Side-chain replacements in an antibody Fv against a Robbsia DUF2795 protein

The target, a DUF2795 domain-containing protein from Robbsia (possibly one domain of it): MATGFHADGQGKPDSMSANLQAALATVSFPANKDRVMDAARESGVSNDVLIALDGLPETDYADADALLHALG

The starting Fv: VH: QVQLQQPGAELVKPGASVKLSCKASGYTFTRDFIHWVKQRPGRGLEWIGRILPGIDFIKYNEKFKSKATLTVDKPSSTAYMQLSSLTSEDSAVYYCARETDTGGSFYFYWGQGTTLTVSS VL: QAVVTQESALTTSPGETVTLTCRSSTGAVTTSNYVNWVQEKPDHLFTGLIGGTSNRMPGVPARFSGSLIGDKAALTITGAQTEDEAIYFCALYINSLYVFGGGTKLTVL

Structure prediction before any mutation:
Amino acid sequence: MATGFHADGQGKPDSMSANLQAALATVSFPANKDRVMDAARESGVSNDVLIALDGLPETDYADADALLHALG
Amino acid sequence: QVQLQQPGAELVKPGASVKLSCKASGYTFTRDFIHWVKQRPGRGLEWIGRILPGIDFIKYNEKFKSKATLTVDKPSSTAYMQLSSLTSEDSAVYYCARETDTGGSFYFYWGQGTTLTVSS
Amino acid sequence: QAVVTQESALTTSPGETVTLTCRSSTGAVTTSNYVNWVQEKPDHLFTGLIGGTSNRMPGVPARFSGSLIGDKAALTITGAQTEDEAIYFCALYINSLYVFGGGTKLTVL
Repeated sequence: MATGFHADGQGKPDSMSANLQAALATVSFPANKDRVMDAARESGVSNDVLIALDGLPETDYADADALLHALG
Repeated sequence: QVQLQQPGAELVKPGASVKLSCKASGYTFTRDFIHWVKQRPGRGLEWIGRILPGIDFIKYNEKFKSKATLTVDKPSSTAYMQLSSLTSEDSAVYYCARETDTGGSFYFYWGQGTTLTVSS
Repeated sequence: QAVVTQESALTTSPGETVTLTCRSSTGAVTTSNYVNWVQEKPDHLFTGLIGGTSNRMPGVPARFSGSLIGDKAALTITGAQTEDEAIYFCALYINSLYVFGGGTKLTVL
């Protein structure tokens, strides 16, 4: 990510960063994990978030809330 | 402070395959992307693809999808690129590069390159 | 198919300020292109200089800076030195791929 977040997010939560929210806003749901991960990478989410997304079940997610709920 | 170690040279015959190695040290191997880049004289630099070793999250330049295969061996902290069906057009210097997202800086640390010679 | 364009060659003198540019065929260069600058010296010695448009890598002399100027990315060397004679490449993240420019040969006389 080279966009607007301070490098360490000033204590930002990893899985719920603004970059993840921005990425999910670009996704046309329903979406599988691969589409979400591509969008997340393009939006510059941290590598820790990409690793967490990879841990999600292989299914179609109905919307951003369903995906965020699955992350816990 | 060498973070990526590549063999200096490989000599192979046309039609064969080769597996180029990139041994990482000094950081958490699974957390940073490894990129592969091809350099030929007069042809500049061509990005081949990248892999995030912890999860095998791979992206290829379409030009190289049928030529290159990226893998990792996590226990040895080594990234590999296999090149198949070698021709003289594959003779080049191949670099691996680590992309870190430390603090959002997206720094690239380069290996020394492997000179691949494909000769009959 | 994106093309990234750099000056092929520039000449400067020790102590002078020189600016190298990097242009994209797809439009204005922005921070979302994660501009990266790398220096190549003989013999294929690649040293990263700038990541994420403007972030100088640790150990890189302060005379190197990265920025966006107009529609282009720029690498500025303030107070060039003879050891700065090298080839400089930029790379831009475009459509999930990194695309390299053709490189600028900087001569310091």

The site comprises the target's helical residues Asp34, Met37, Asp38, Arg41, Glu42, Asn47, Asp48, Leu50, Ile51 and Asp54, plus a loop, Gly44 to Ser46. Binder residues are marked heavy or light and numbered sequentially along each chain; unmarked residues are the target's. All structures and outcomes here are computed, and none has been checked by experiment. Each candidate is compared with the parent, the best design so far.

What does heavy p.Phe106Ile do in CDR-H3? Result: Predicted affinity is essentially unchanged, and the parent stays. Both side chains are hydrophobic, and in this design neither holds a steady contact with the target.

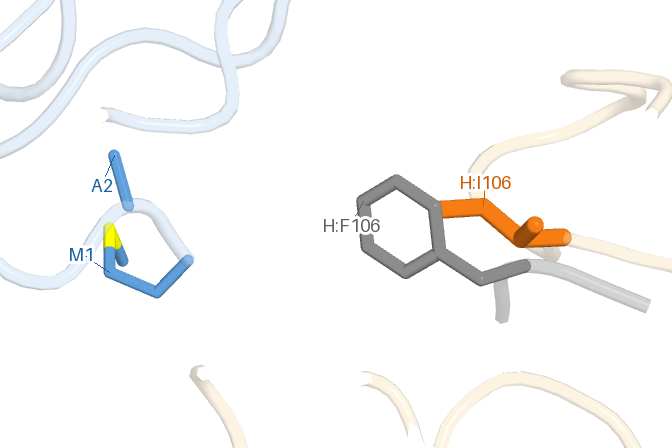
Heavy p.Phe106Ile with target Met1 and Ala2; close-ups show the old side chain gray, the new one orange and target residues blue. In every panel, a dashed line is a polar contact in that particular model; only those that persist from model to model count as bonds in the text.

How does heavy p.Ile34Met, in CDR-H1, fare? Result: The predicted effect is neutral, so the parent is kept. This position makes no lasting target contact before or after.

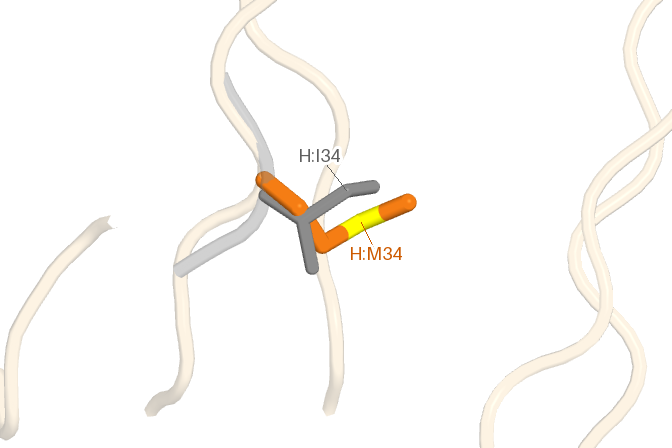
Heavy p.Ile34Met, with no target residue close enough to draw.

What follows from heavy p.Arg50Lys in CDR-H2? Result: The calculation disfavors it. Heavy Arg50 lies near Arg41 despite their like charges. Lysine keeps the charge, but the candidate cannot be placed reliably on the target, so contacts offer no explanation.

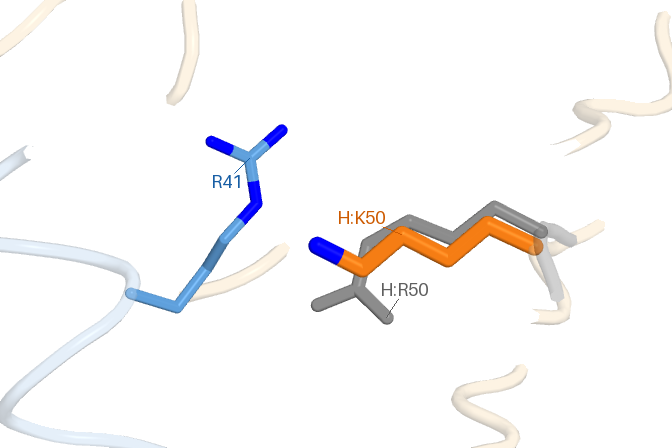
Heavy p.Arg50Lys with target Arg41.

What happens with heavy p.Asp101Asn in CDR-H3? Result: Predicted affinity increases, and this becomes the parent. Aspartate hydrogen-bonds to the Asn47 backbone. Asparagine bonds to the backbone of Gly44 and Val45, while its own main chain bonds to that of Asn47. Its amide can donate hydrogen bonds, which probably suits the loop's carbonyls better than a carboxylate does. Heavy Asp32 also gains a bond to Asn47, and light Tyr34 to the Glu42 backbone.

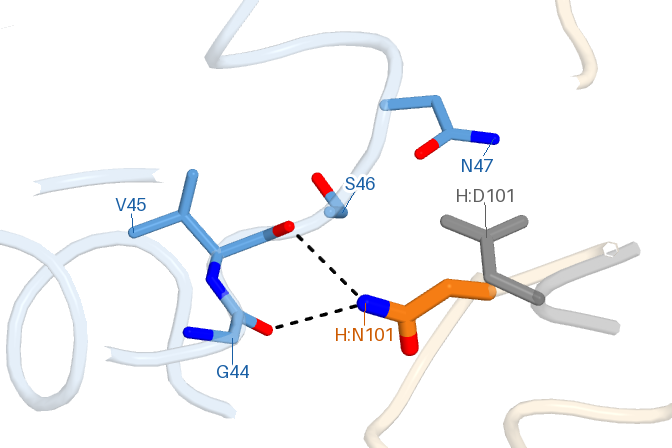
Heavy p.Asp101Asn with target Gly44, Val45, Ser46 and Asn47.

How does light p.Tyr34His, in CDR-L1, compare? Result: It is expected to be a stronger binder and is carried forward. Tyrosine hydrogen-bonds to the backbone of Glu42, Ser43 and Gly44; histidine bonds to that of Arg41 and Glu42. The shorter ring may fit the helix end better. Light Tyr93 now rests against Arg41 and heavy Gly103 bonds to Ser46, although light Ser96 loses its bond to Glu42.

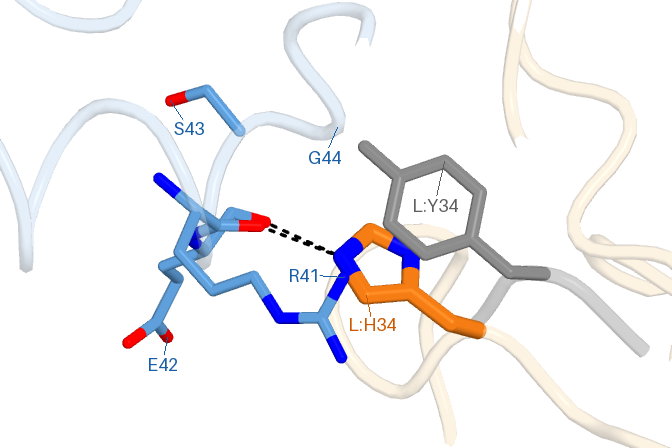
Light p.Tyr34His with target Arg41, Glu42, Ser43 and Gly44.

What is the effect of heavy p.Asn101Ser? Result: Predicted affinity decreases, and asparagine stays. Serine hydrogen-bonds to Asn47 but gives up the bonds to the Gly44 and Val45 backbone, plausibly because it is too short to reach them.

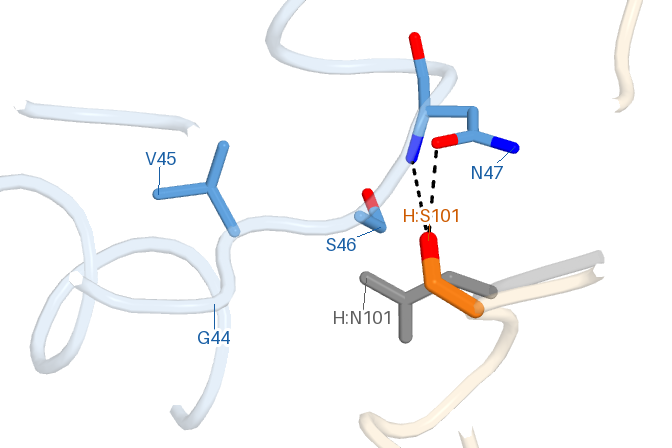
Heavy p.Asn101Ser with target Gly44, Val45, Ser46 and Asn47.

What comes of light p.Tyr98Trp in CDR-L3? Result: The calculation favors it, making it the new parent. Either ring only grazes Arg41, so direct contact does not explain the gain. Elsewhere, heavy Lys59 forms a salt bridge with Asp38, while main-chain bonds from CDR-H3 to Ser46 and Asn47 disappear.

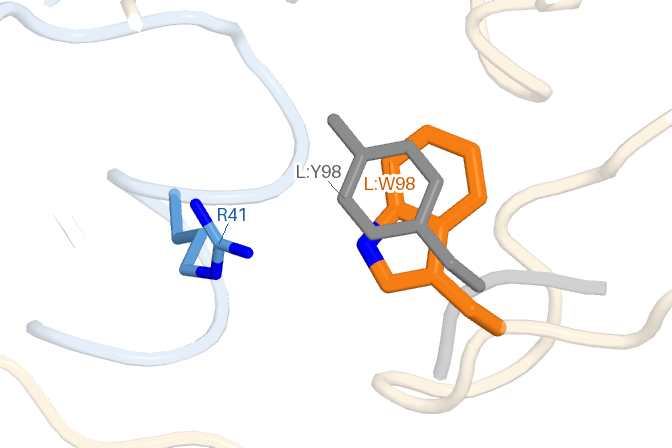
Light p.Tyr98Trp with target Arg41.

How does the pair heavy p.Phe106Tyr / light p.Tyr93Arg perform? Result: The predicted effect is negative, and neither is kept. Heavy Phe106 by now lies against Arg41 and Gly44, which tyrosine only skims. Light Tyr93 hydrogen-bonds to Arg41 and leans on it and Glu42. Arginine there forms a salt bridge with Glu42 and bonds to the Arg41 backbone, but brings positive charge close to Arg41. Either replacement could be responsible.

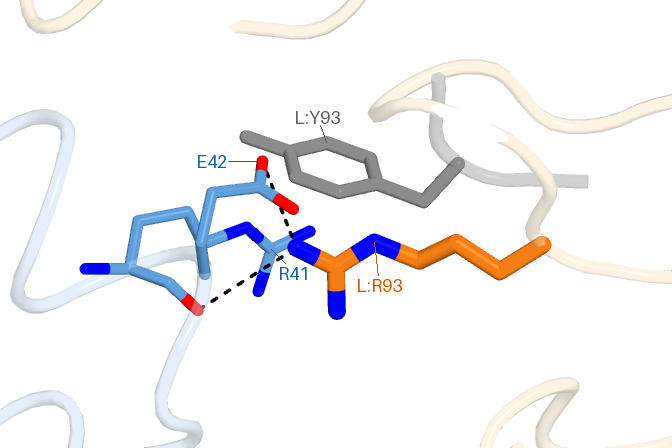
Light p.Tyr93Arg with target Arg41 and Glu42.

What about heavy p.Phe106Ser? Result: A much weaker binder is expected, so the parent stands. Serine removes the ring covering Arg41 and Gly44, and no dependable binding arrangement emerges. Hydrophobic bulk seems to matter here.

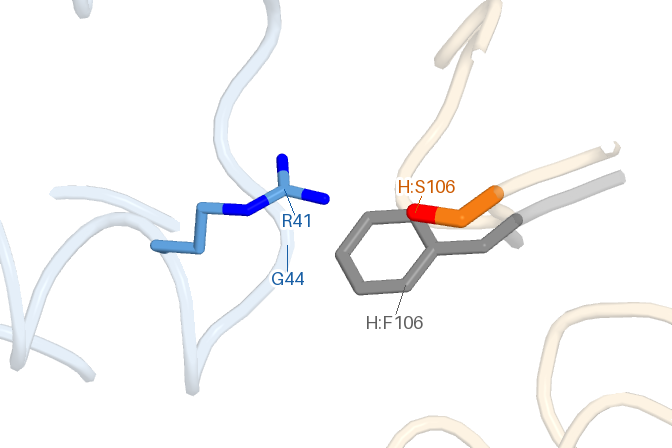
Heavy p.Phe106Ser with target Arg41 and Gly44.

What does light p.Trp98Asp do? Result: It is disfavored by the calculation, and tryptophan remains. Despite its opposite charge, aspartate makes no salt bridge with Arg41, and contact stays marginal. A large ring may instead help by supporting neighboring binder residues.

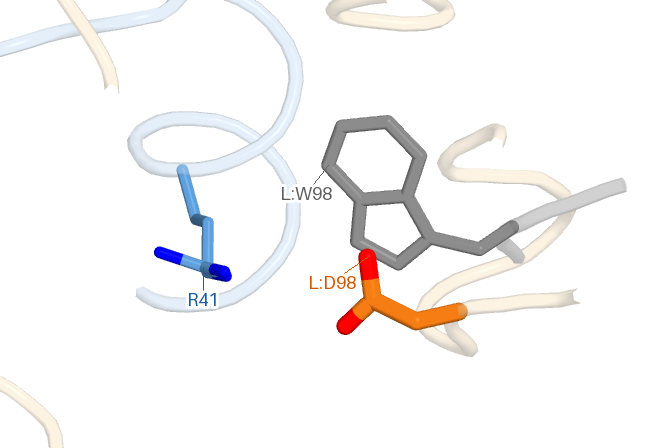
Light p.Trp98Asp with target Arg41.

How does heavy p.Arg31Asn / p.Glu99Gln fare? Result: Predicted affinity decreases sharply, and the pair is dropped. In the parent, heavy Arg31 in CDR-H1 forms a salt bridge with Asp48, and heavy Glu99 in CDR-H3 with Arg41. With neutral amides the Fv sits differently, heavy Asn31 just brushing Ile51 and heavy Gln99 brushing Gly72. The charge pairs probably help orient the binder, though their separate roles are unresolved.

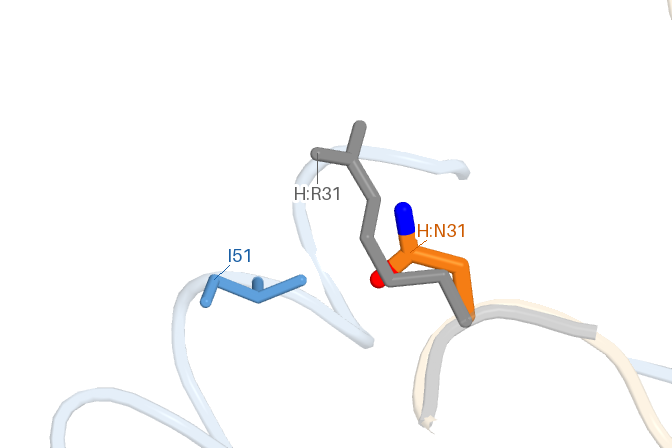
Heavy p.Arg31Asn with target Ile51, the old binder laid onto the new pose.

What happens with light p.Tyr93Met in CDR-L3? Result: The calculation shows no real preference, and tyrosine is retained. Methionine keeps contact with Glu42 but loses the hydrogen bond and contact with Arg41. A new main-chain bond from light Ser96 to Glu42 may compensate.

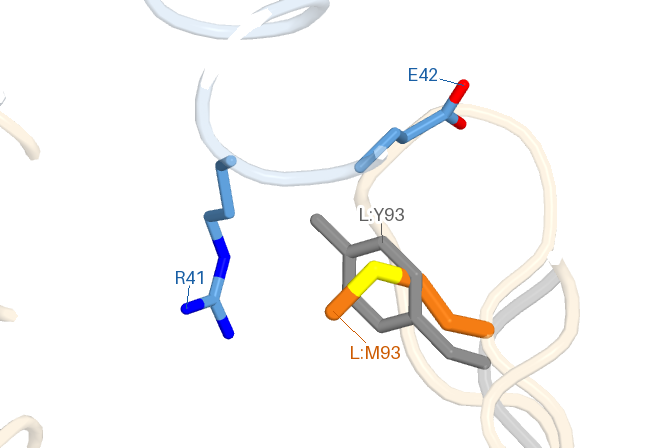
Light p.Tyr93Met with target Arg41 and Glu42.

What follows from heavy p.Phe106Gln? Result: The predicted effect is strongly negative, so phenylalanine stays. Glutamine hardly reaches Arg41 and leaves Gly44, and heavy Lys59 loses its salt bridge with Asp38. Length apparently cannot substitute for a nonpolar surface.

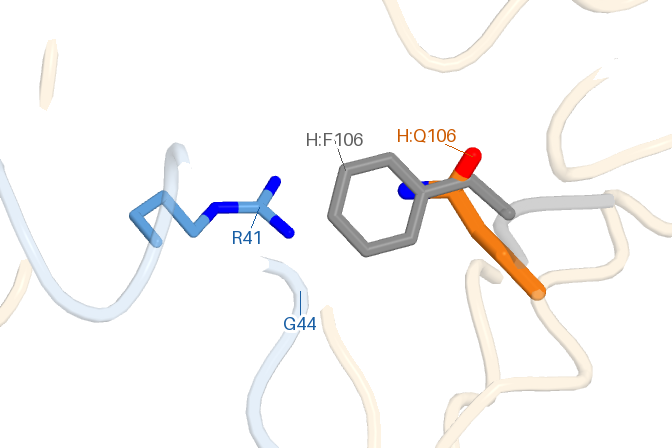
Heavy p.Phe106Gln with target Arg41 and Gly44.

How does heavy p.Arg31Lys compare? Result: It is expected to bind about as well, leaving the parent in place. Lysine preserves both the salt bridge with Asp48 and the main-chain bond to Asn47, suggesting that either basic side chain serves.

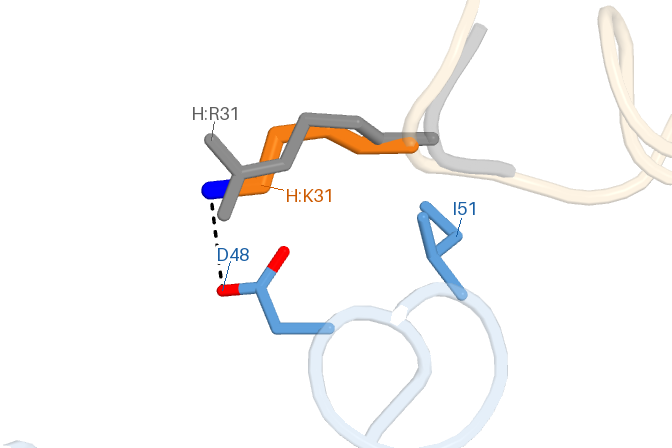
Heavy p.Arg31Lys with target Asp48 and Ile51.

What is the effect of heavy p.Phe33Glu in CDR-H1? Result: The calculation strongly disfavors it, and it is discarded. Phenylalanine nestles against Arg41, Asn47 and Leu50. Glutamate trades this for a salt bridge with Arg41, which heavy Glu99 already engages in the parent. The added charge seems poor compensation for the lost ring. Heavy Lys59 also lets go of Asp38, and light His34 of Glu42.

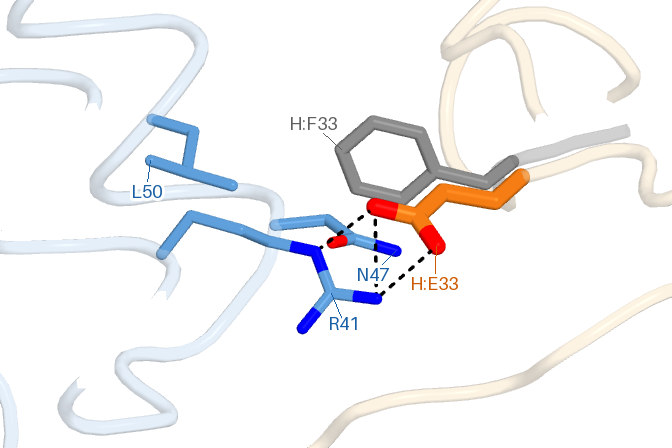
Heavy p.Phe33Glu with target Arg41, Asn47 and Leu50.

What comes of heavy p.Phe57Trp / p.Ser105Val? Result: The predicted effect is positive, and both enter the parent. In CDR-H2, heavy Phe57 contacts Met37, whereas tryptophan spreads across Met37, Asp38 and Arg41 and hydrogen-bonds to Asp34, presumably through its ring NH. Heavy Lys59 adds a salt bridge with Asp34. Heavy position 105, in CDR-H3, has no steady target contact with either residue. The contacts point toward tryptophan, but the replacements are not tested separately.

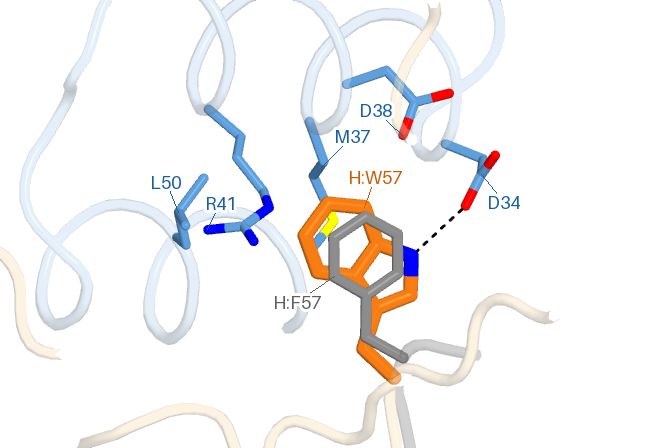
Heavy p.Phe57Trp with target Asp34, Met37, Asp38, Arg41 and Leu50.

What does heavy p.Asn101Met do? Result: A weaker binder is expected, and the parent is kept. Methionine lies along Gly44, Val45 and Ser46, but its side chain cannot donate hydrogen bonds to their backbone. Heavy Phe106 also loses contact with Gly44. As with serine, losing the amide's bonds is the likely cost.

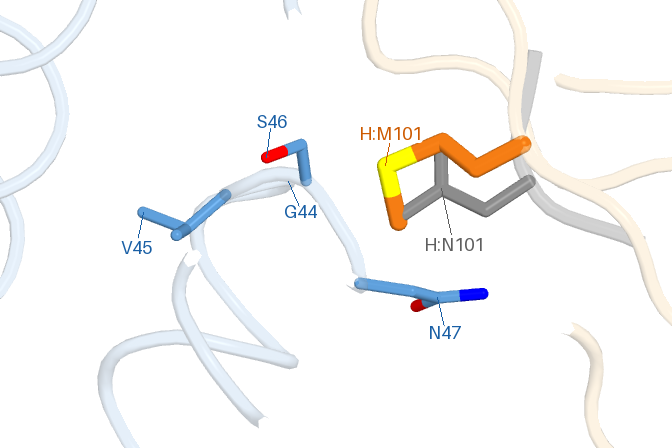
Heavy p.Asn101Met with target Gly44, Val45, Ser46 and Asn47.

The best design carries heavy p.Phe57Trp / p.Asp101Asn / p.Ser105Val and light p.Tyr34His / p.Tyr98Trp. Its interface is confidently modelled, and the calculation favors it over the start by a wide margin.

Its sequence: VH: QVQLQQPGAELVKPGASVKLSCKASGYTFTRDFIHWVKQRPGRGLEWIGRILPGIDWIKYNEKFKSKATLTVDKPSSTAYMQLSSLTSEDSAVYYCARETNTGGVFYFYWGQGTTLTVSS VL: QAVVTQESALTTSPGETVTLTCRSSTGAVTTSNHVNWVQEKPDHLFTGLIGGTSNRMPGVPARFSGSLIGDKAALTITGAQTEDEAIYFCALYINSLWVFGGGTKLTVL

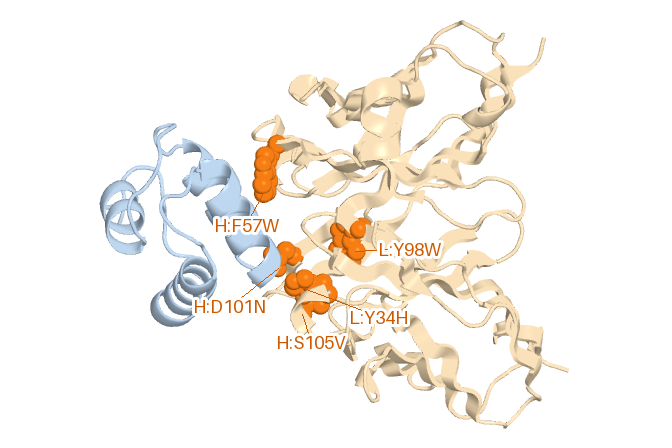
The final complex, target pale blue and binder pale orange, with side chains that differ from the start as orange spheres.

The predictions favor a binder that surrounds Arg41 with hydrophobic rings at heavy 33 and 106 and an acid at heavy 99. They favor a basic residue at heavy 31 facing Asp48, and tryptophan at heavy 57 (tested only alongside heavy Val105) with lysine at heavy 59 by Asp34 and Asp38. For the backbone from the helix end into the loop, they prefer histidine at light 34 and asparagine at heavy 101. Tryptophan at light 98 and arginine at heavy 50 are preferred for reasons the contacts leave open, while light 93 accepts tyrosine or methionine.

The predictions argue against serine or glutamine at heavy 106, aspartate, serine or methionine at heavy 101, neutralizing heavy 31 and 99 together, and giving up the rings at heavy 33 or light 98 to place another acid near Arg41.